Interviewer: The target is Carrier domain-containing protein, from Bacillales.

Target sequence: MREKLLELVLKTIDEFNIAYQQKLPLEKGEETPLYGKDGVVDSLGLVSLIVMIEQAIEDEWEVSLILADERALSQKTSPFLNVSLLVNYINSLMDEEIPVWTDRSL

Starting minibinder: PSEVEREIERLREEAERRAREVMREVEENGASEESIRRAARYIRTLMIVLEMTEEALREEEEAAAQ

Computed backbone of the complex, before any changes:
């Protein structure tokens, strides 16, 4: 499921680049910078991207996640710095919402 | 005001303009329950991202003053 989440996030970033005329460097895959010191988007761009990702997750898995909440603020490292951190954060949220979200053999 | 405080104020003003635009769009689209929910989600996300950005700017300023 993490691979499907990564694919969905990268697809959403591609759509974001088109819609907001941005050039997030998707060729970097998980290393794609988003927001912060090496980030490409400004704060309003990040808001739009987060909302687009939340909508894409709801469309695909019918789960209403909130990515930007107090849990994101309490992280030592912002989950919005790059795609890898963001996908890991979303994956942990989905694991709480959907039993067997991660394809684990438990 | 410091350069950081000016940037924070600029971000707040821009966020206020964007929030007003979002609410205007809700009214123009008939204020359906779903459109209100999407607007609330956007505005909540905007507030969290603004808080994150302000905190990061203040930490940079504090570190540079060391």
């Amino acid at each position: 499921m993490r691979e499907k989440l990564l694919e969905l996030v990268l697809k959403t970033i591609d759509e974001f680049n088109i819609a907001y005329q941005q050039k997030l460097p998707l060729e970097k895959g998980e290393e794609t910078p988003l927001y912060g010191k090496d980030g490409v988007v400004d704060s309003l761009g990040l808001v739009s991207l987060i909302v687009m990702i939340e909508q894409a997750i709801e469309d695909e898995w019918e789960v209403s996640l909130i990515l930007a909440d107090e849990r994101a603020l309490s992280q030592k490292t912002s989950p919005f710095l790059n795609v890898s951190l963001l996908v890991n954060y979303i994956n942990s949220l989905m694991d709480e919402e959907i039993p067997v979200w991660t394809d684990r053999s438990l | 005001p410091s350069e950081v405080e000016r940037e924070i104020e600029r971000l707040r003003e821009e966020a206020e303009r964007r929030a007003r635009e979002v609410m205007r769009e809700v009214e123009e689209n008939g204020a359906s329950e779903e459109s209100i929910r999407r607007a609330a989600r956007y505005i909540r996300t905007l507030m969290i991202v603004l808080e994150m950005t302000e905190e990061a700017l203040r930490e940079e300023e504090e570190a540079a003053a060391q």

Designer: Every structure and binding outcome here is a computed prediction, not a measurement.

Interviewer: The binder's E14, on helix 1, rests against target L44, and its R38, on helix 2, grazes target Q55. If it acquires E14I/R38S, which way does binding move?

Designer: Downward, the prediction says. The mutant cannot be placed reliably on the target, so there are no contacts to explain the drop, and neither change can be blamed alone. The starting design remains the incumbent, the best so far.

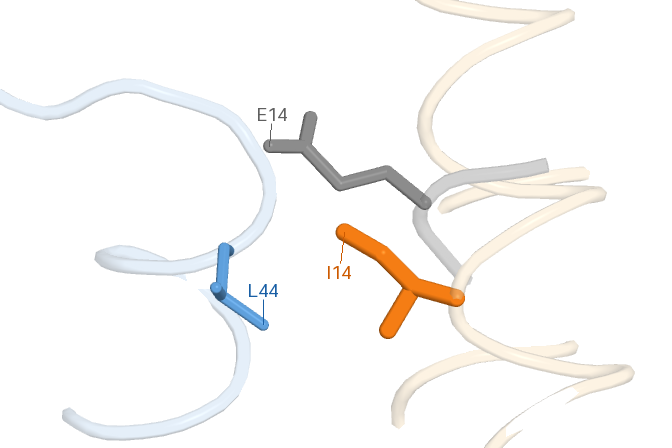
E14I near target L44, with the old side chain gray, the new one orange and target residues blue. Here and below, any dashes link polar atoms that lie close in one sampled model; only those that persist from model to model count as bonds in the text.

Interviewer: Binder T45 sits among target V47, I50, V51 and A68. Is binding lost with T45V?

Designer: No, a gain is predicted, and this becomes the incumbent. Valine meets the same residues with a methyl in place of the hydroxyl, which probably suits this nonpolar patch better. Binder R44 also gains a salt bridge to target E54 and a hydrogen bond to the backbone of target A68, although binder E51 comes near the like-charged target E70.

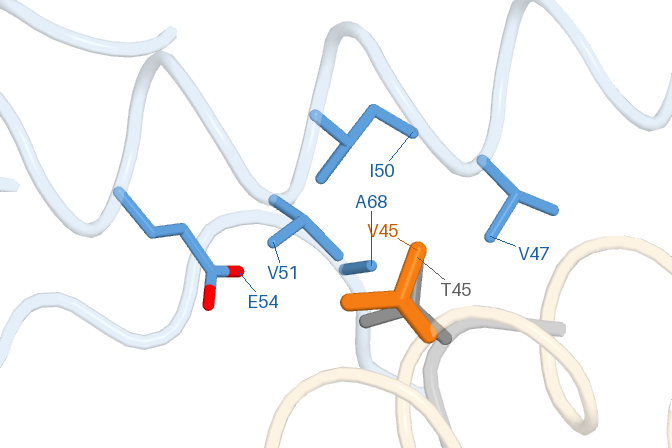
T45V with target V47, I50, V51, E54 and A68.

Interviewer: In that same patch, what does V45I do to affinity?

Designer: Reduces it, as modelled, so valine stays. Isoleucine keeps the neighbors and also reaches target E54, while binder L11 loses contact with target S43 and L44. The extra bulk may shift how the binder sits.

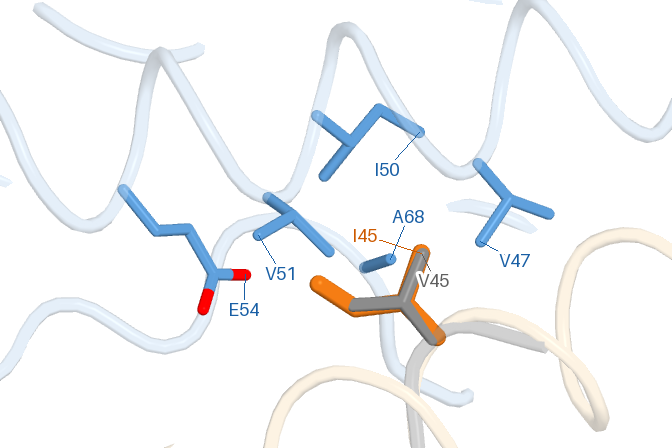
V45I with target V47, I50, V51, E54 and A68.

Interviewer: Binder I48 lies against target A68, D69 and L73. Supposing the incumbent takes I48G, where does binding go?

Designer: Down, by prediction. Glycine only brushes target A68, and binder R44 and V45 lose contacts nearby. Removing the side chain probably leaves a gap, and glycine may also loosen the helix.

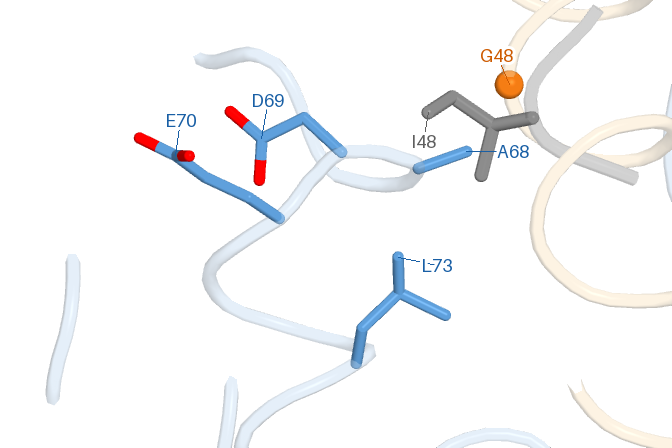
I48G with target A68, D69, E70 and L73.

Interviewer: R38G/I48Y replaces that same isoleucine, along with binder R38, which now has no stable target contact. Is binding lost?

Designer: Yes, predicted binding declines. Tyrosine keeps the isoleucine's partners and adds target F80, but binder R44 loses its hydrogen bond to the target backbone. The cost could come from glycine in a helix or from a partly buried tyrosine hydroxyl; this mutant cannot separate them.

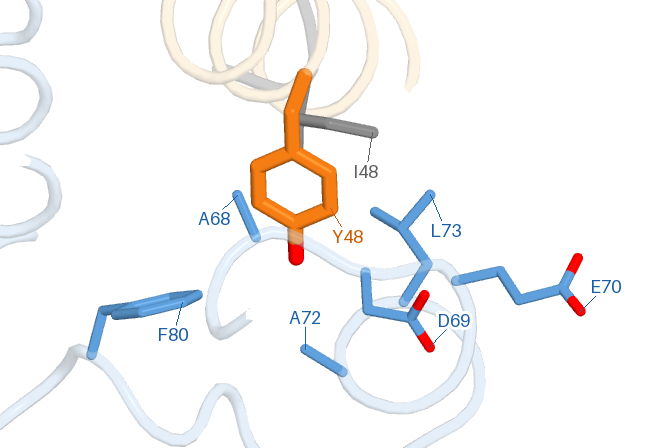
I48Y with target A68, D69, E70, A72, L73 and F80.

Interviewer: On helix 1, binder L11 touches target S43 and L44. What does L11S do to affinity?

Designer: It is expected to lower it. Serine makes no lasting target contact, and is probably too short and polar to cover that surface. The incumbent still carries only T45V.

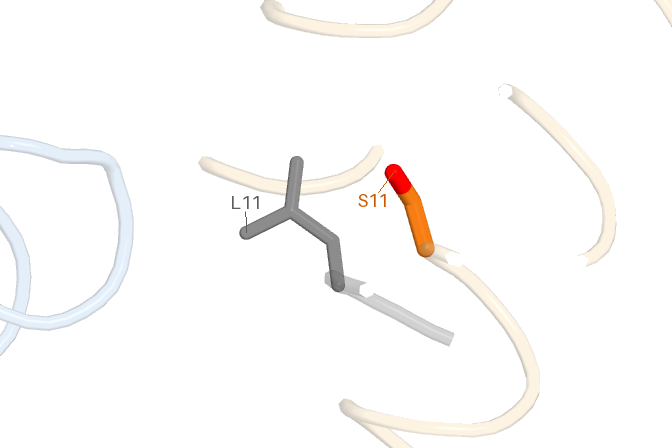
L11S, with the old binder laid onto the new pose.

Interviewer: Binder E14 contacts target L44, and binder I48 contacts target A68, D69 and L73. Which direction would E14Q/I48F take binding?

Designer: Upward, in the prediction, and both changes are carried forward. Glutamine stays on target L44, while phenylalanine keeps the old partners and adds target A72 and F80. Binder T53 picks up a hydrogen bond to target Y35, though binder L11's contacts and R44's backbone bond go. The ring's broader nonpolar coverage is a plausible cause, but this pair alone cannot assign credit.

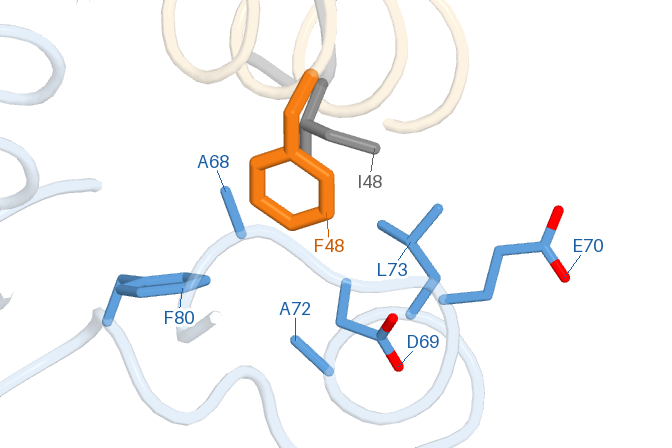
I48F with target A68, D69, E70, A72, L73 and F80.

Interviewer: Binder T53 has that hydrogen bond to target Y35. Is binding lost with T53F?

Designer: Yes, computed binding falls. The ring leans on target Y35 and S43 but cannot make the hydrogen bond. That loss seems to outweigh new contacts on the binder's helix 1, including a salt bridge from its R10 to target D42.

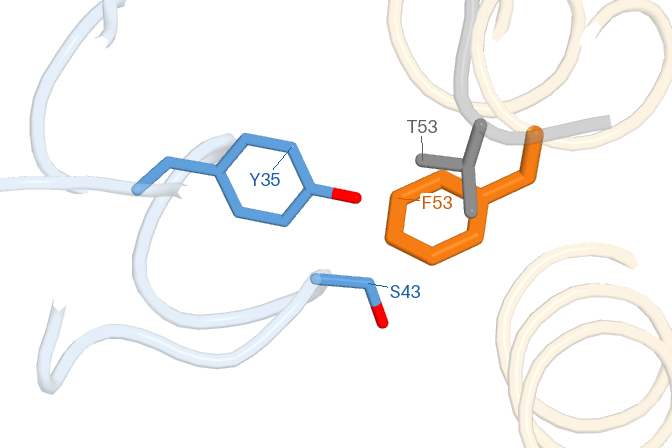
T53F with target Y35 and S43.

Interviewer: Binder V49 nestles against target S43, L46 and V47. How does V49M affect affinity?

Designer: Predicted affinity drops. Methionine touches the same residues, but the bond between binder T53 and target Y35 disappears. Perhaps the longer side chain nudges this end of the helix away.

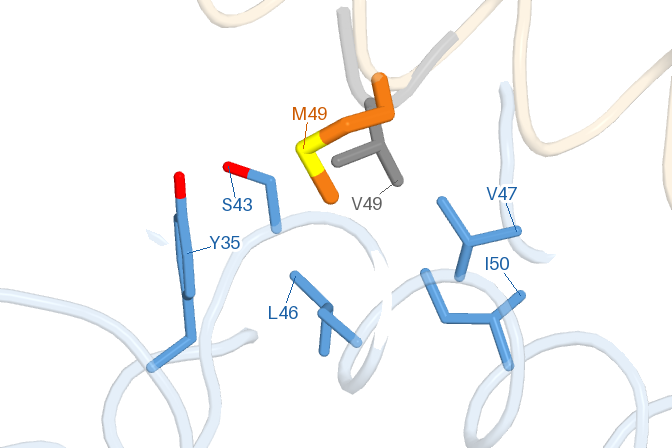
V49M with target Y35, S43, L46, V47 and I50.

Interviewer: Binder F48 spans target A68, D69, A72, L73 and F80. If F48I restores the original residue, which way does binding move?

Designer: Downward, as modelled. Isoleucine now reaches only target A68 and D69. Because binder Q14 is still present, this isolates position 48 and supports a benefit from phenylalanine itself, probably through its wider reach.

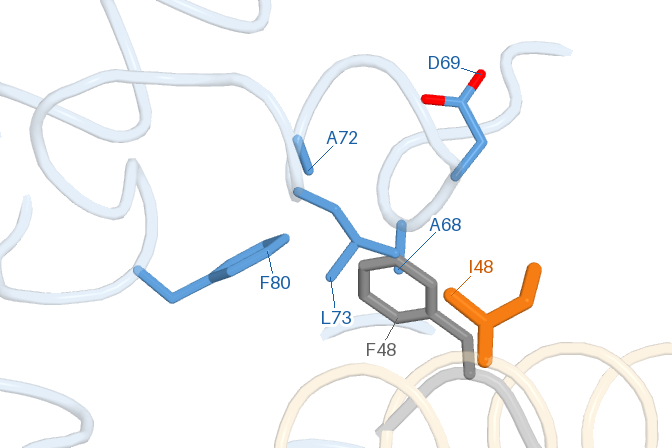
F48I with target A68, D69, A72, L73 and F80.

Interviewer: Binder A15, on helix 1, has no consistent contact with the target. Is binding lost with A15H?

Designer: No, it is predicted to improve, and A15H joins the incumbent. Histidine hydrogen-bonds to target S43 and lies against both S43 and L44. It apparently bridges a distance that alanine is too short to cross.

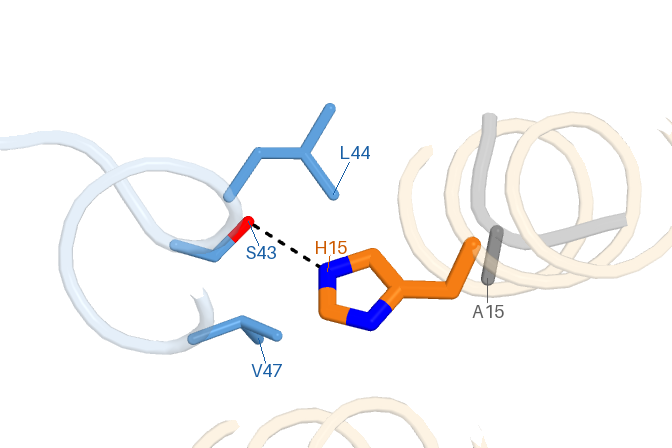
A15H with target S43, L44 and V47.

Interviewer: Binder A56 stands clear of the target. What does A56D do to affinity?

Designer: Leaves it about where it is, by prediction, so the incumbent keeps alanine. Aspartate finds no steady partner either, which is probably why its charge matters little.

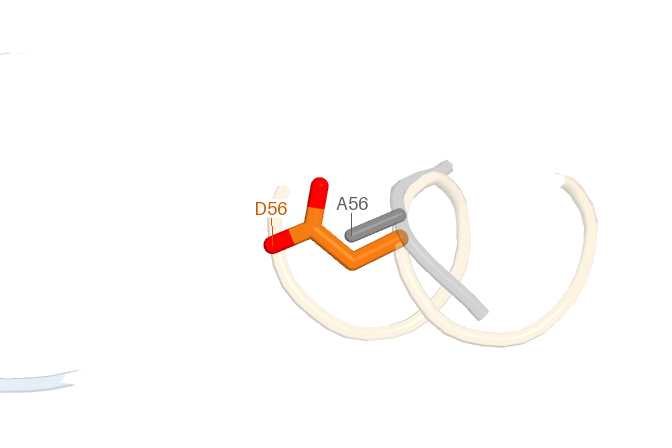
A56D, with no target residue close enough to draw.

Interviewer: Binder A39 makes no regular target contact, and binder T53 still bonds to target Y35. Where would A39G/T53F send binding?

Designer: Down, according to the prediction. Glycine adds no contact, and phenylalanine again trades the hydrogen bond for contact with target Y35 and S43. That trade, a more flexible helix, or both could be responsible.

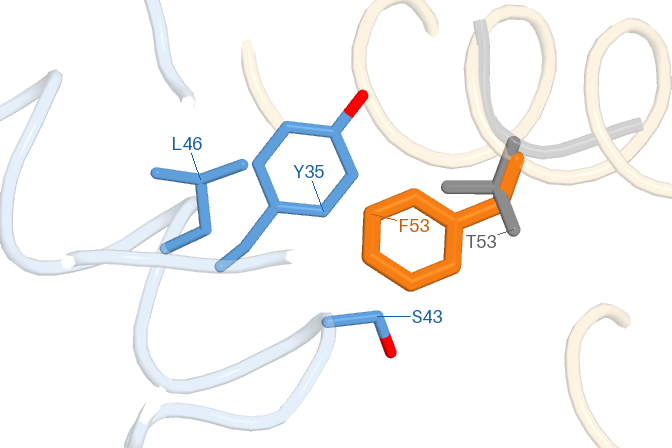
T53F in the double mutant, with target Y35, S43 and L46.

Interviewer: And is binding lost when T53F alone replaces that hydrogen-bonding threonine in the present incumbent?

Designer: Yes, modelled binding declines, with the ring on target Y35 and S43 as before. The drop therefore needs no glycine at 39. A small hydroxyl-bearing side chain seems to suit this spot better than a large ring.

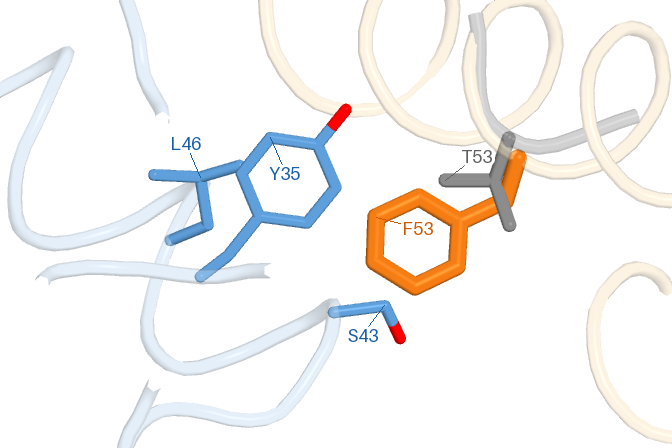
T53F alone, with target Y35, S43 and L46.

Interviewer: Binder Y42 covers target V47 and V51. What does Y42F do to affinity?

Designer: Predicted affinity is about the same, and tyrosine stays. Phenylalanine covers both valines too, suggesting that the ring does the work and the hydroxyl is dispensable.

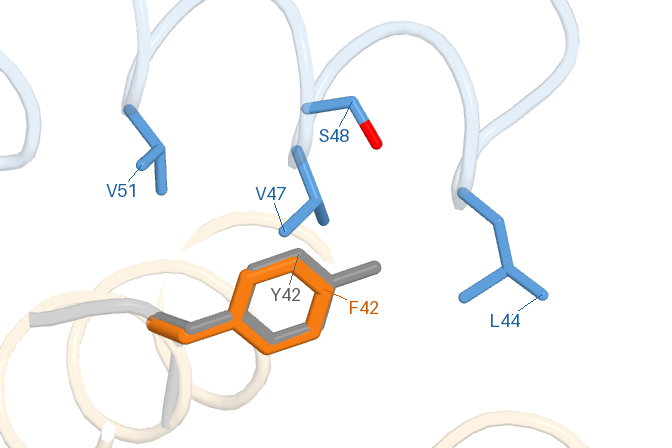
Y42F with target L44, V47, S48 and V51.

Interviewer: Binder R41 forms salt bridges with target E54 and E58, hydrogen-bonds to target Q55 and lies along target V51. Given R41Y, which way would binding go?

Designer: Downward is the prediction. Tyrosine touches and hydrogen-bonds to target E54, but the salt bridges vanish, and binder R44 loses its hold on target E54 and I66. This acidic patch appears to need a positive charge.

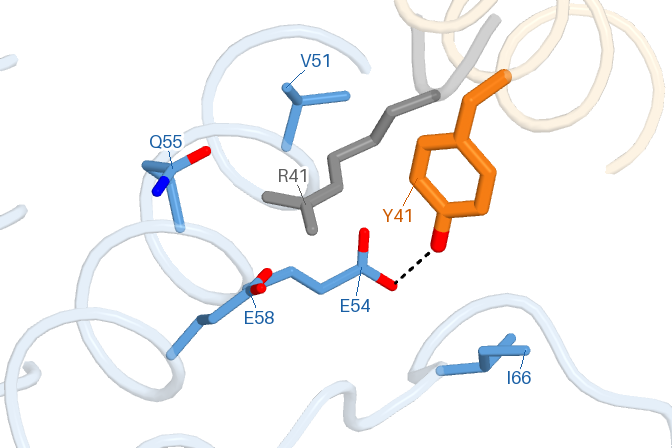
R41Y with target V51, E54, Q55, E58 and I66.

Interviewer: Binder E51 rests on target L73. Is binding lost with E51P?

Designer: Yes, it is computed to weaken. Proline gives up that contact, and binder M52 parts from target Y35. Proline lacks the backbone NH that a helix uses for hydrogen bonding, so it probably distorts this stretch.

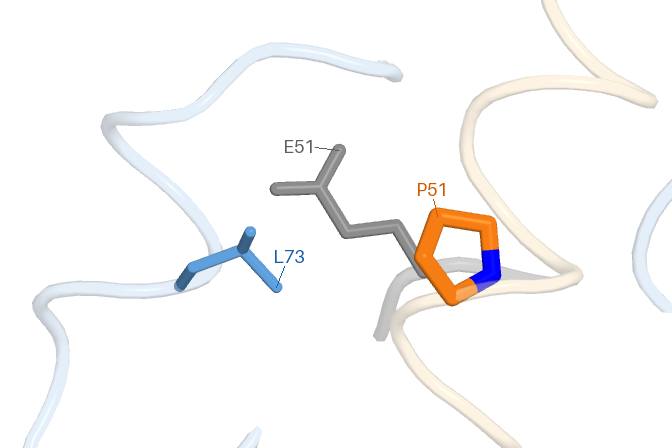
E51P with target L73.

Interviewer: Which design is best overall?

Designer: The one carrying E14Q/A15H/T45V/I48F. It is predicted to bind far better than the start, and its interface is modelled with confidence.

Final sequence: PSEVEREIERLREQHERRAREVMREVEENGASEESIRRAARYIRVLMFVLEMTEEALREEEEAAAQ

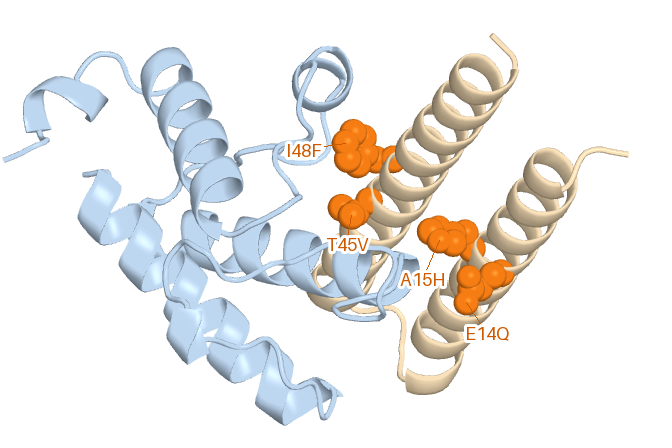
The final complex, with the target pale blue, the binder pale orange and side chains that differ from the start as orange spheres.

Interviewer: What does this target want from a binder?

Designer: The predictions favor a nonpolar face on helix 2, with each side chain sized to its site. Valine suits binder positions 45 and 49, around target V47, while phenylalanine at 48 reaches across target A72, L73 and F80. Binder L46 and M52 fill out that face, along with a ring at 42, either tyrosine or phenylalanine.

Around this core, they favor matched polar partners: arginine at binder 41 for target E54 and E58, supported by binder R44; threonine at 53 for target Y35; and histidine at 15, reaching from helix 1 to target S43 and L44.

They disfavor the larger residues tried at binder 45 and 49, shrinking 48, phenylalanine at 53, tyrosine for the charged arginine at 41, and proline at 51. Serine at 11 also fares worse where the leucine touches the target. Every mutant with a new glycine in helix 2 is predicted to bind more weakly, though only at 48 is that change seen alone.